# An antibody Fv against the toxin RelG

The binder covered a face of the bacterial toxin RelG where strands run alongside helices. Aliphatic side chains offered nonpolar patches there, bordered by lysines, arginines and glutamates.

Target sequence: MAWRAELSPRALKQLSKLDKPTARRIIDYLRETASGEDPRSRGKGLTGNLAGLWRYRVGNYRIIASIEDDELLILAINIDHRSRIYR

Starting Fv: VH: QVQLQQSGPRLVRPSQTLSLTCAISGDSINKRRVSWSWIRQSPSRGLEWLGRTYLGYGRTDDYAVSVKSRITVNPDTSRNQFTLQLNSVTPEDTALYYCARGYKSDLTIHQVFDYWGQGTLVTVSS VL: QSALTQPASVSGSPGQSITISCTGTSSDFDFYGSVSWYQQHPDKAPKVLLYEVSKRASGVSSRFSGSKSGNTASLTISGLQAEDQADYHCSSDENLIIDVFGGGTKLTVL

The predicted pose of the binder on its target:
Amino acid sequence: MAWRAELSPRALKQLSKLDKPTARRIIDYLRETASGEDPRSRGKGLTGNLAGLWRYRVGNYRIIASIEDDELLILAINIDHRSRIYR
Amino acid sequence: QVQLQQSGPRLVRPSQTLSLTCAISGDSINKRRVSWSWIRQSPSRGLEWLGRTYLGYGRTDDYAVSVKSRITVNPDTSRNQFTLQLNSVTPEDTALYYCARGYKSDLTIHQVFDYWGQGTLVTVSS
Amino acid sequence: QSALTQPASVSGSPGQSITISCTGTSSDFDFYGSVSWYQQHPDKAPKVLLYEVSKRASGVSSRFSGSKSGNTASLTISGLQAEDQADYHCSSDENLIIDVFGGGTKLTVL
């Protein structure tokens, strides 16, 4: 069983605004996470109004993902710069 | 089996609004891994992607720069269909119009159009 | 022309190999550059042949192969057959969001 990673149109739009080395790091991180046995072995589950979603970090960026167990899919839905958001 | 069935007028007068409908069977318009696009083809411009709508995780619409001021792609979840609305048409909008499903299989940056409608030839003329 | 340049036509004889080029000018094409190829017979909608540069769509013959080096992607058809006579379109994106097509290449099988 192999996991896959994908970017939603929103996340792709966000990724398109980043410099290329940073975008490559995020893509590589998601690819590496999908190649592992458990996509939840990294990152953290979210609570509150984002309950049920997962969060990964790459450098100064936060990646919000939906982990779709039935499809073995990590779907990145939001990519944002963590240093601009107060906790 | 995914099928895309197009409908709409074949003749539109200049300055009017071109409206086409694409009905989806065998798939859901809000499927998380796909988006829904309009693409047109003419002898002078070849294939030209016009825009897309995506409903999987919140609505996201993207439009080609050349038509961005005039185009809307509207989903209708209750009828499992989506429409093209192109305002203020001119004879240069005469083309064969297709709807298509866009799909990504991996961390591809580019979408693959794996199912297409039958095509609707629209003539813009007085 | 569009952001992707293809030759207007190519020709070959049955059994030969031919290559159709697709050249982008954007730095995004070079850097992110995922490319798809579509075959279109007369009066038919396009049909996807290749995606992600070189991966074949379901049911597509291994005679179709793809590659990309820098700003140029290539579709190669080996063992050319009469039914390969069609228009061929490459596709990619601008700025990760905007889908673009090449101008198309008419393949004639002699």

Binder residues carry H: or L: for the heavy or light chain, and target residues have no prefix. Numbering is sequential along each chain and follows no antibody scheme. All structures and outcomes here were predicted by computation, and none was checked by experiment. Each mutant was compared with its parent sequence, the best design at that point.

## CDR-H3 and the N-terminal strand

The first substitution, H:D106→G, removed an aspartate that only grazed R4, A5 and E6. Predicted binding was essentially unchanged, and the parent sequence was kept. The glycine brushed A5 and E6, while H:I109 replaced L:L96 against L12. The carboxylate appeared to contribute little.

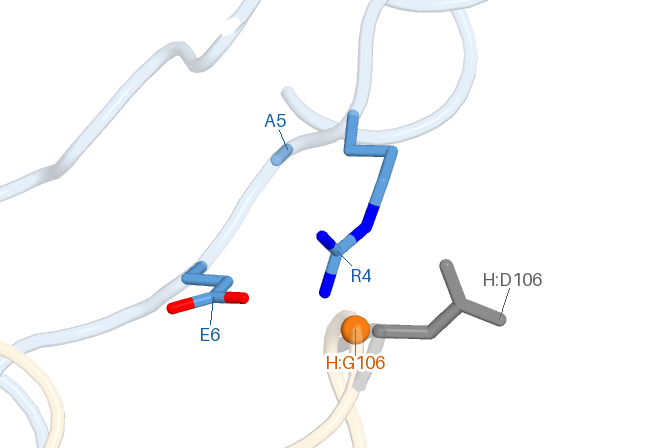
H:D106→G is shown beside R4, A5 and E6, with the old side chain in gray, the new residue in orange and the target in blue. Here and below, any dashes link polar atoms that lie close in one sampled model; the discussion ignores those that don't recur across predictions.

H:L107→R put a charge in place of a leucine that lay against A5, E6, L7, I27, L30 and R31 and shared a backbone hydrogen bond with A5. The mutant performed about as well as its parent in silico and was not retained. Arginine made only glancing contact with R31, but H:Y57 gained contacts with E6 and P9, and H:D61 a backbone hydrogen bond to K13. These gains may have offset the lost packing.

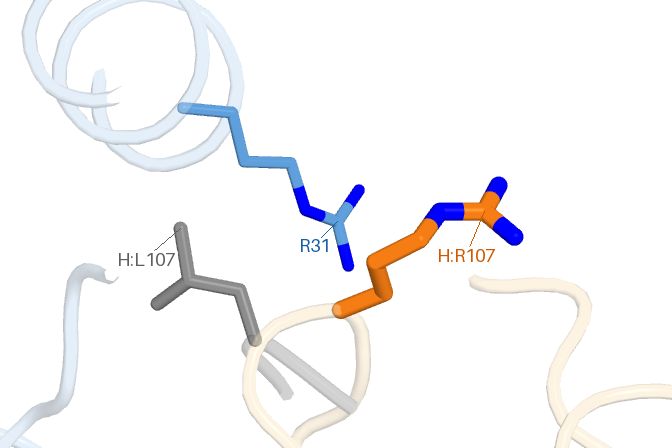
H:L107→R is shown near R31, with the old binder laid onto the new pose.

H:D106→Y placed an aromatic ring where the aspartate had skimmed R4, A5 and E6. The predicted effect was neutral, so the parent sequence stood. Tyrosine touched A5, E6 and R31 only lightly, and H:I109 met L12. The ring apparently found no pocket to fill.

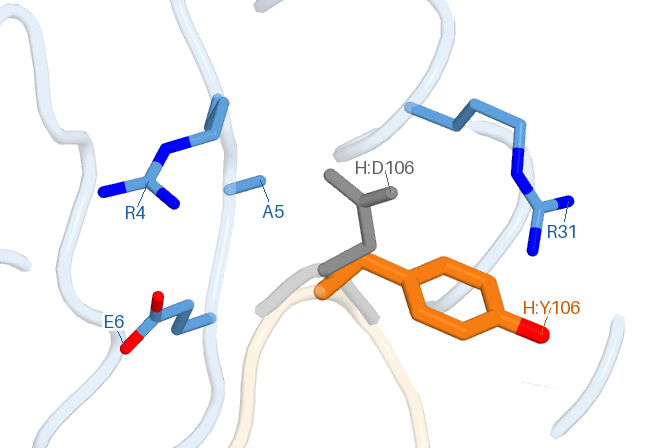
H:D106→Y is shown with R4, A5, E6 and R31.

## Strand and helix contacts from both chains

One mutant combined H:R32→N, L:Y32→E and L:I97→R. H:R32 had formed a salt bridge with E68, L:Y32 had rested on A23, and L:I97 had covered L12 and K13. The combination was a poorer predicted binder and was dropped. It could not be placed reliably on the target, so its contacts were unknown. Loss of the salt bridge or a new positive charge beside K13 could have hurt, but no single substitution could be blamed.

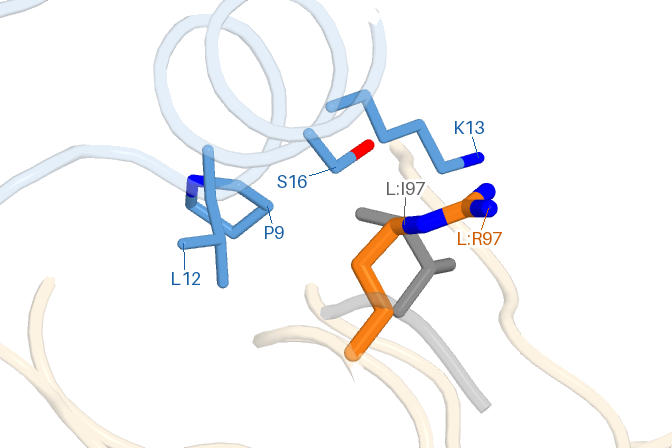
L:I97→R is shown with P9, L12, K13 and S16.

H:D106→S offered a small, uncharged polar group in place of the aspartate loosely adjoining R4, A5 and E6. It was predicted to bind much like the parent sequence, which stayed in place. Serine kept the same faint contacts. Elsewhere, H:T60 and H:D61 engaged K13 and L:I97 reached S16, while L:S27 lost its hydrogen bond to K20. In this background, the side chain at H:106 seemed to matter little.

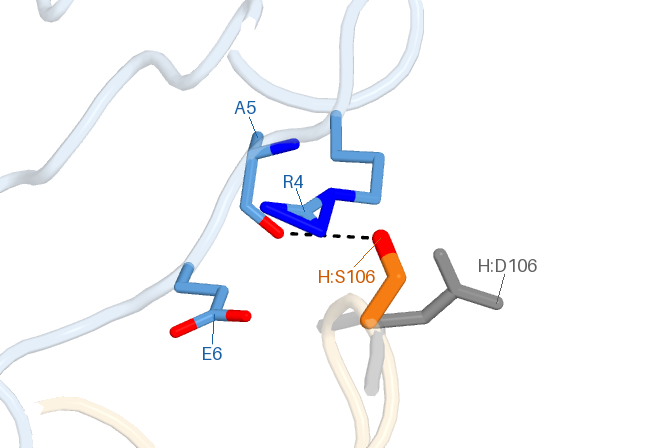
H:D106→S is shown next to R4, A5 and E6.

L:F31→Y added a hydroxyl to a residue that leaned on K20 and made a backbone hydrogen bond to R24. Modelled binding hardly moved, and phenylalanine was kept. The tyrosine traded those contacts for packing against R24, and H:D61 bonded to K13, apparently an even exchange.

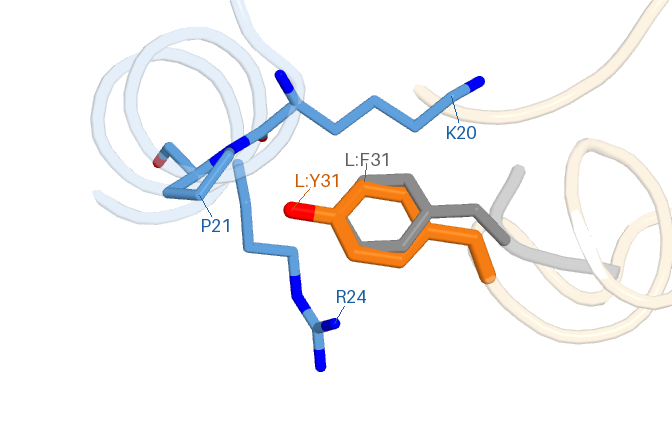
L:F31→Y is shown with K20, P21 and R24.

L:D28→N turned the carboxylate paired with K20 into a neutral amide. This mutant underperformed in silico and was set aside. No dependable pose emerged for it. Because asparagine is nearly the same size as aspartate, the missing attraction to K20 was the likeliest cause.

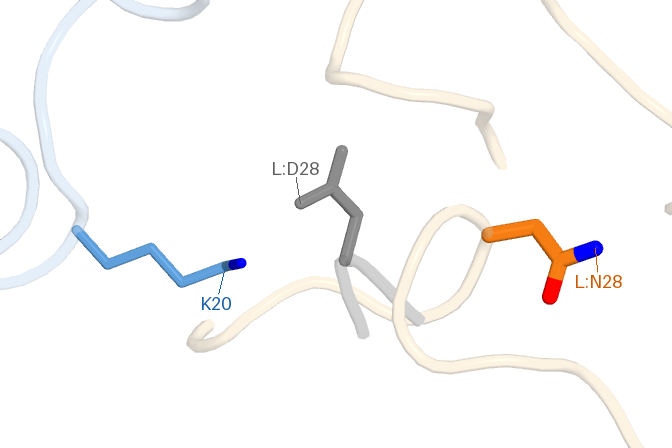
L:D28→N is shown near K20, with the mutant laid onto the earlier design's pose.

## The heavy chain around P9, L12 and K13

H:K104→R changed a lysine that had been in marginal contact with E6, L7 and L12. The result was a better predicted binder and became the parent sequence. Arginine settled against L12, as did H:I109, while L:L96 left it. H:Y57 also reached P9, and H:D61 made its backbone hydrogen bond to K13. With the charge conserved, the benefit probably came from arginine's longer reach and broad, flat guanidinium group.

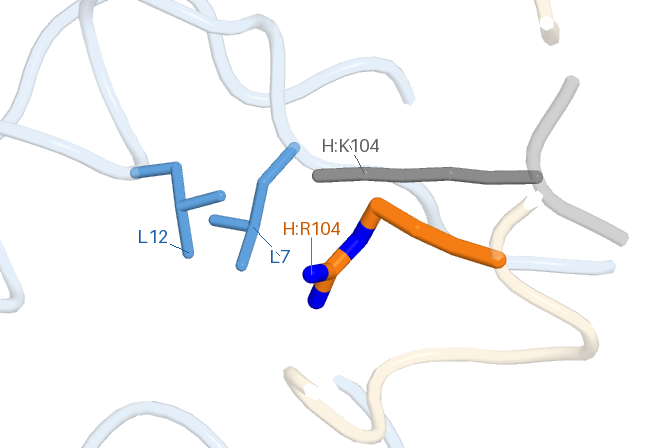
H:K104→R is shown with L7 and L12.

H:T60→V swapped a hydroxyl for a methyl group on a residue then resting against P9 and K13. The predicted effect was positive, and valine was carried forward. It retained only the P9 contact. H:T108 gained packing with I27 and a hydrogen bond to R31, and L:N95 bonded to the S16 backbone, while H:I109 left L12 and L:Y32 left I27. A nonpolar side chain may have suited the proline ring better, although the distant adjustments could also have contributed.

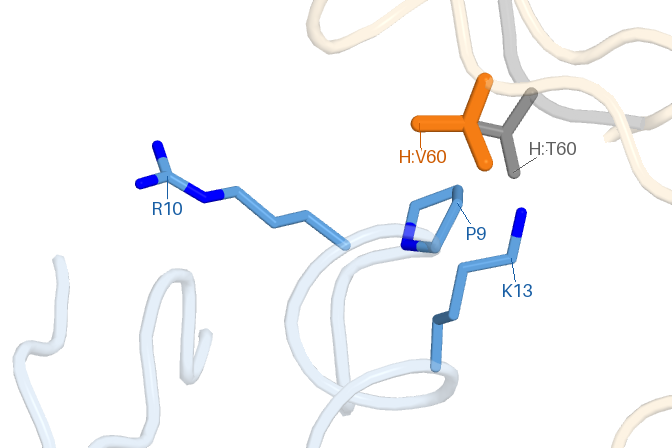
H:T60→V is shown beside P9, R10 and K13.

H:Y57→T shortened a side chain that spanned S8, P9 and L75. The mutant was predicted to bind worse, so tyrosine stayed. Threonine made no lasting contact with the target, and the packing of H:R104 on L12 and H:T108 on I27 also disappeared. It was probably too short to cross the gap that the ring had filled.

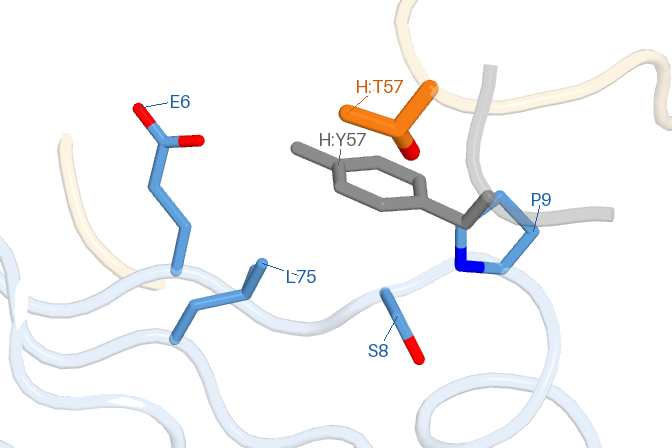
H:Y57→T is shown with E6, S8, P9 and L75.

H:N30→S, H:Y57→F and H:V60→D were made together. The asparagine had no stable target partner, the tyrosine lay across S8, P9 and L75, and the valine sat on P9. This mutant roughly matched the parent sequence in silico and was not adopted. H:S30 stayed unengaged, H:F57 lay against S66, L75 and I77, and H:D60 kept P9 while forming a salt bridge with K13. H:R33 shifted its packing from E6 to L73, and L:N95 lost S16. The ring at H:57 may have mattered more than its hydroxyl, but the new salt bridge could have masked a cost.

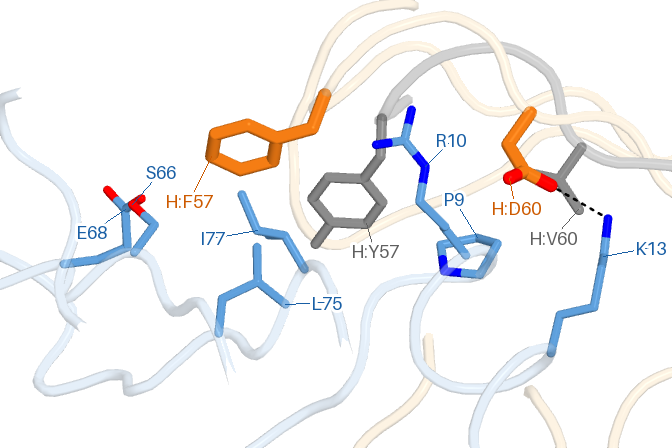
H:Y57→F and H:V60→D are shown with P9, R10, K13, S66, E68, L75 and I77.

## The strand at E6 and L7

H:D106→G was made again, now in a parent carrying H:R104 and H:V60, where the aspartate had no persistent target contact. It was predicted to stabilize the complex and was kept. The glycine backbone hydrogen-bonded to E6 and to the main chain of L7. H:I109 returned to L12, while H:T108 let go of I27 and R31. Glycine's flexibility probably let the loop fit against the strand. Since the same substitution had been neutral earlier, its value appeared to depend on one or both intervening changes.

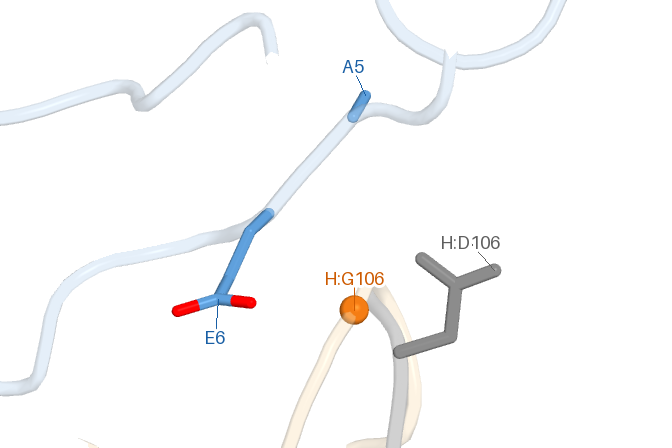
H:D106→G is shown beside A5 and E6.

H:L55→A trimmed a CDR-H2 leucine that had no sustained contact with RelG. The predicted effect was negative, and leucine remained. Alanine made no such contact either, but H:Y57 lost E6 and L75, and H:G106 lost its bond to L7. Direct contacts at H:55 could not explain the result; the leucine may have supported the shape of the binding loops.

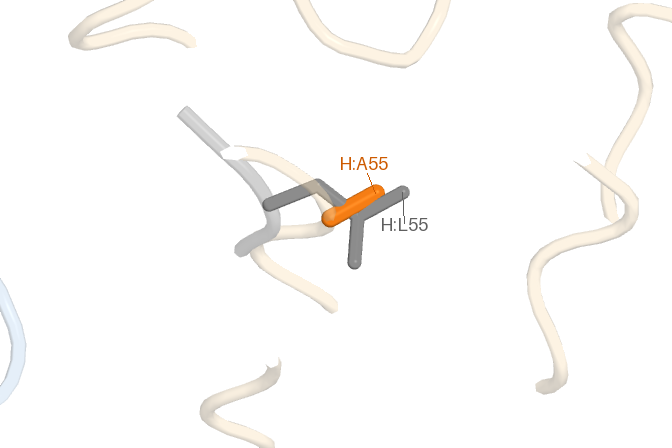
H:L55→A is shown with no target residue close enough to be drawn.

## The nonpolar surface along the helices

L:D93→T, L:L96→F and L:D99→N changed CDR-L3 together. The leucine had touched L12, L15 and S16, whereas neither aspartate held a target partner. The mutant outperformed its parent in silico, and all three substitutions were carried forward. Phenylalanine kept the leucine's contacts and extended to A23, L:T93 and L:N99 stayed off the target, and H:I109 lost L12. Fuller coverage of the nonpolar patch was a plausible reason, but it could not be separated from the removal of two negative charges.

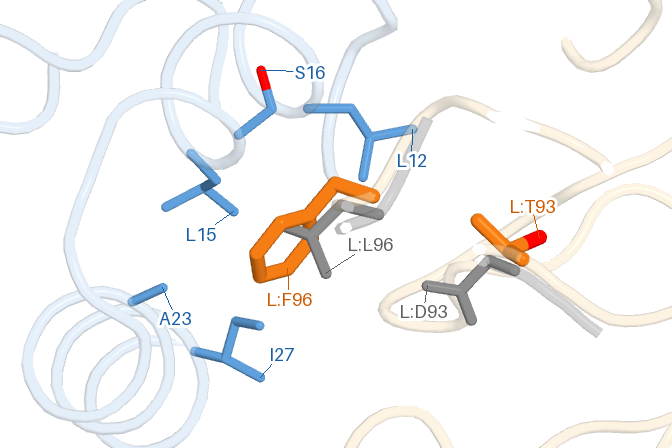
L:L96→F and L:D93→T are shown with L12, L15, S16, A23 and I27.

H:L107→A cut back the leucine nestled among A5, E6, L7, I27, L30 and R31. This was a far poorer predicted binder, and the parent sequence was retained. Alanine only skimmed A5 and R31, and the hydrogen bonds from H:G106 to E6 and L7 and from H:Y57 to E6 were lost. The leucine probably filled this site and steadied the adjacent backbone. Arginine had been tolerated earlier, perhaps because other contacts compensated or because that parent did not yet rely on the H:G106 bonds.

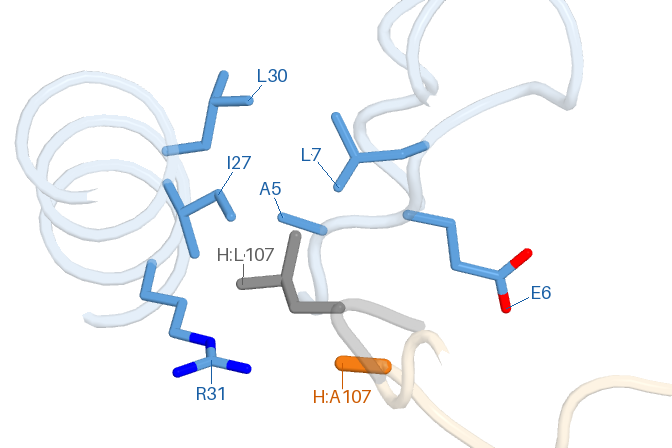
H:L107→A is shown among A5, E6, L7, I27, L30 and R31.

## The interface as a whole

The best design carried H:T60→V, H:K104→R, H:D106→G, L:D93→T, L:L96→F and L:D99→N. It was predicted to bind far better than the starting Fv, and its interface was modelled with confidence.

Final Fv: VH: QVQLQQSGPRLVRPSQTLSLTCAISGDSINKRRVSWSWIRQSPSRGLEWLGRTYLGYGRVDDYAVSVKSRITVNPDTSRNQFTLQLNSVTPEDTALYYCARGYRSGLTIHQVFDYWGQGTLVTVSS VL: QSALTQPASVSGSPGQSITISCTGTSSDFDFYGSVSWYQQHPDKAPKVLLYEVSKRASGVSSRFSGSKSGNTASLTISGLQAEDQADYHCSSTENFIINVFGGGTKLTVL

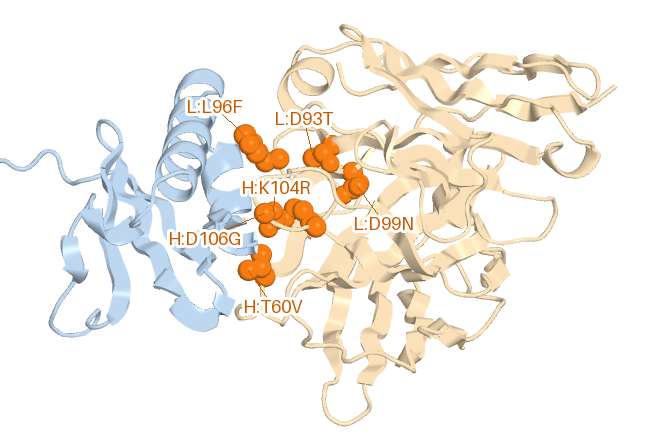
The whole final complex is shown with the target in pale blue, the binder in pale orange and side chains that differ from the start as orange spheres.

The predictions favored a CDR-H3 fitted closely to the N-terminal strand. Arginine at H:104 covered L12 and hydrogen-bonded to the L7 backbone, glycine at H:106 bonded to E6 and L7, and leucine at H:107 filled the space between strand and helix. Around that core they favored an aromatic ring at H:57, valine at H:60 against P9, and nonpolar side chains at L:96 and L:97, though phenylalanine at L:96 was supported only as part of a combination.

At the rim, the modelled complex paired opposite charges: L:D28 with K20, H:D62 with K13, H:R32 with E68, and H:R33 with E6 and E71. Of these, only L:D28 was changed on its own. The predictions argued against neutralizing it, against combining H:R32→N, L:Y32→E and L:I97→R, and against small side chains at H:57, at the apparently supporting H:55 and, above all, at H:107.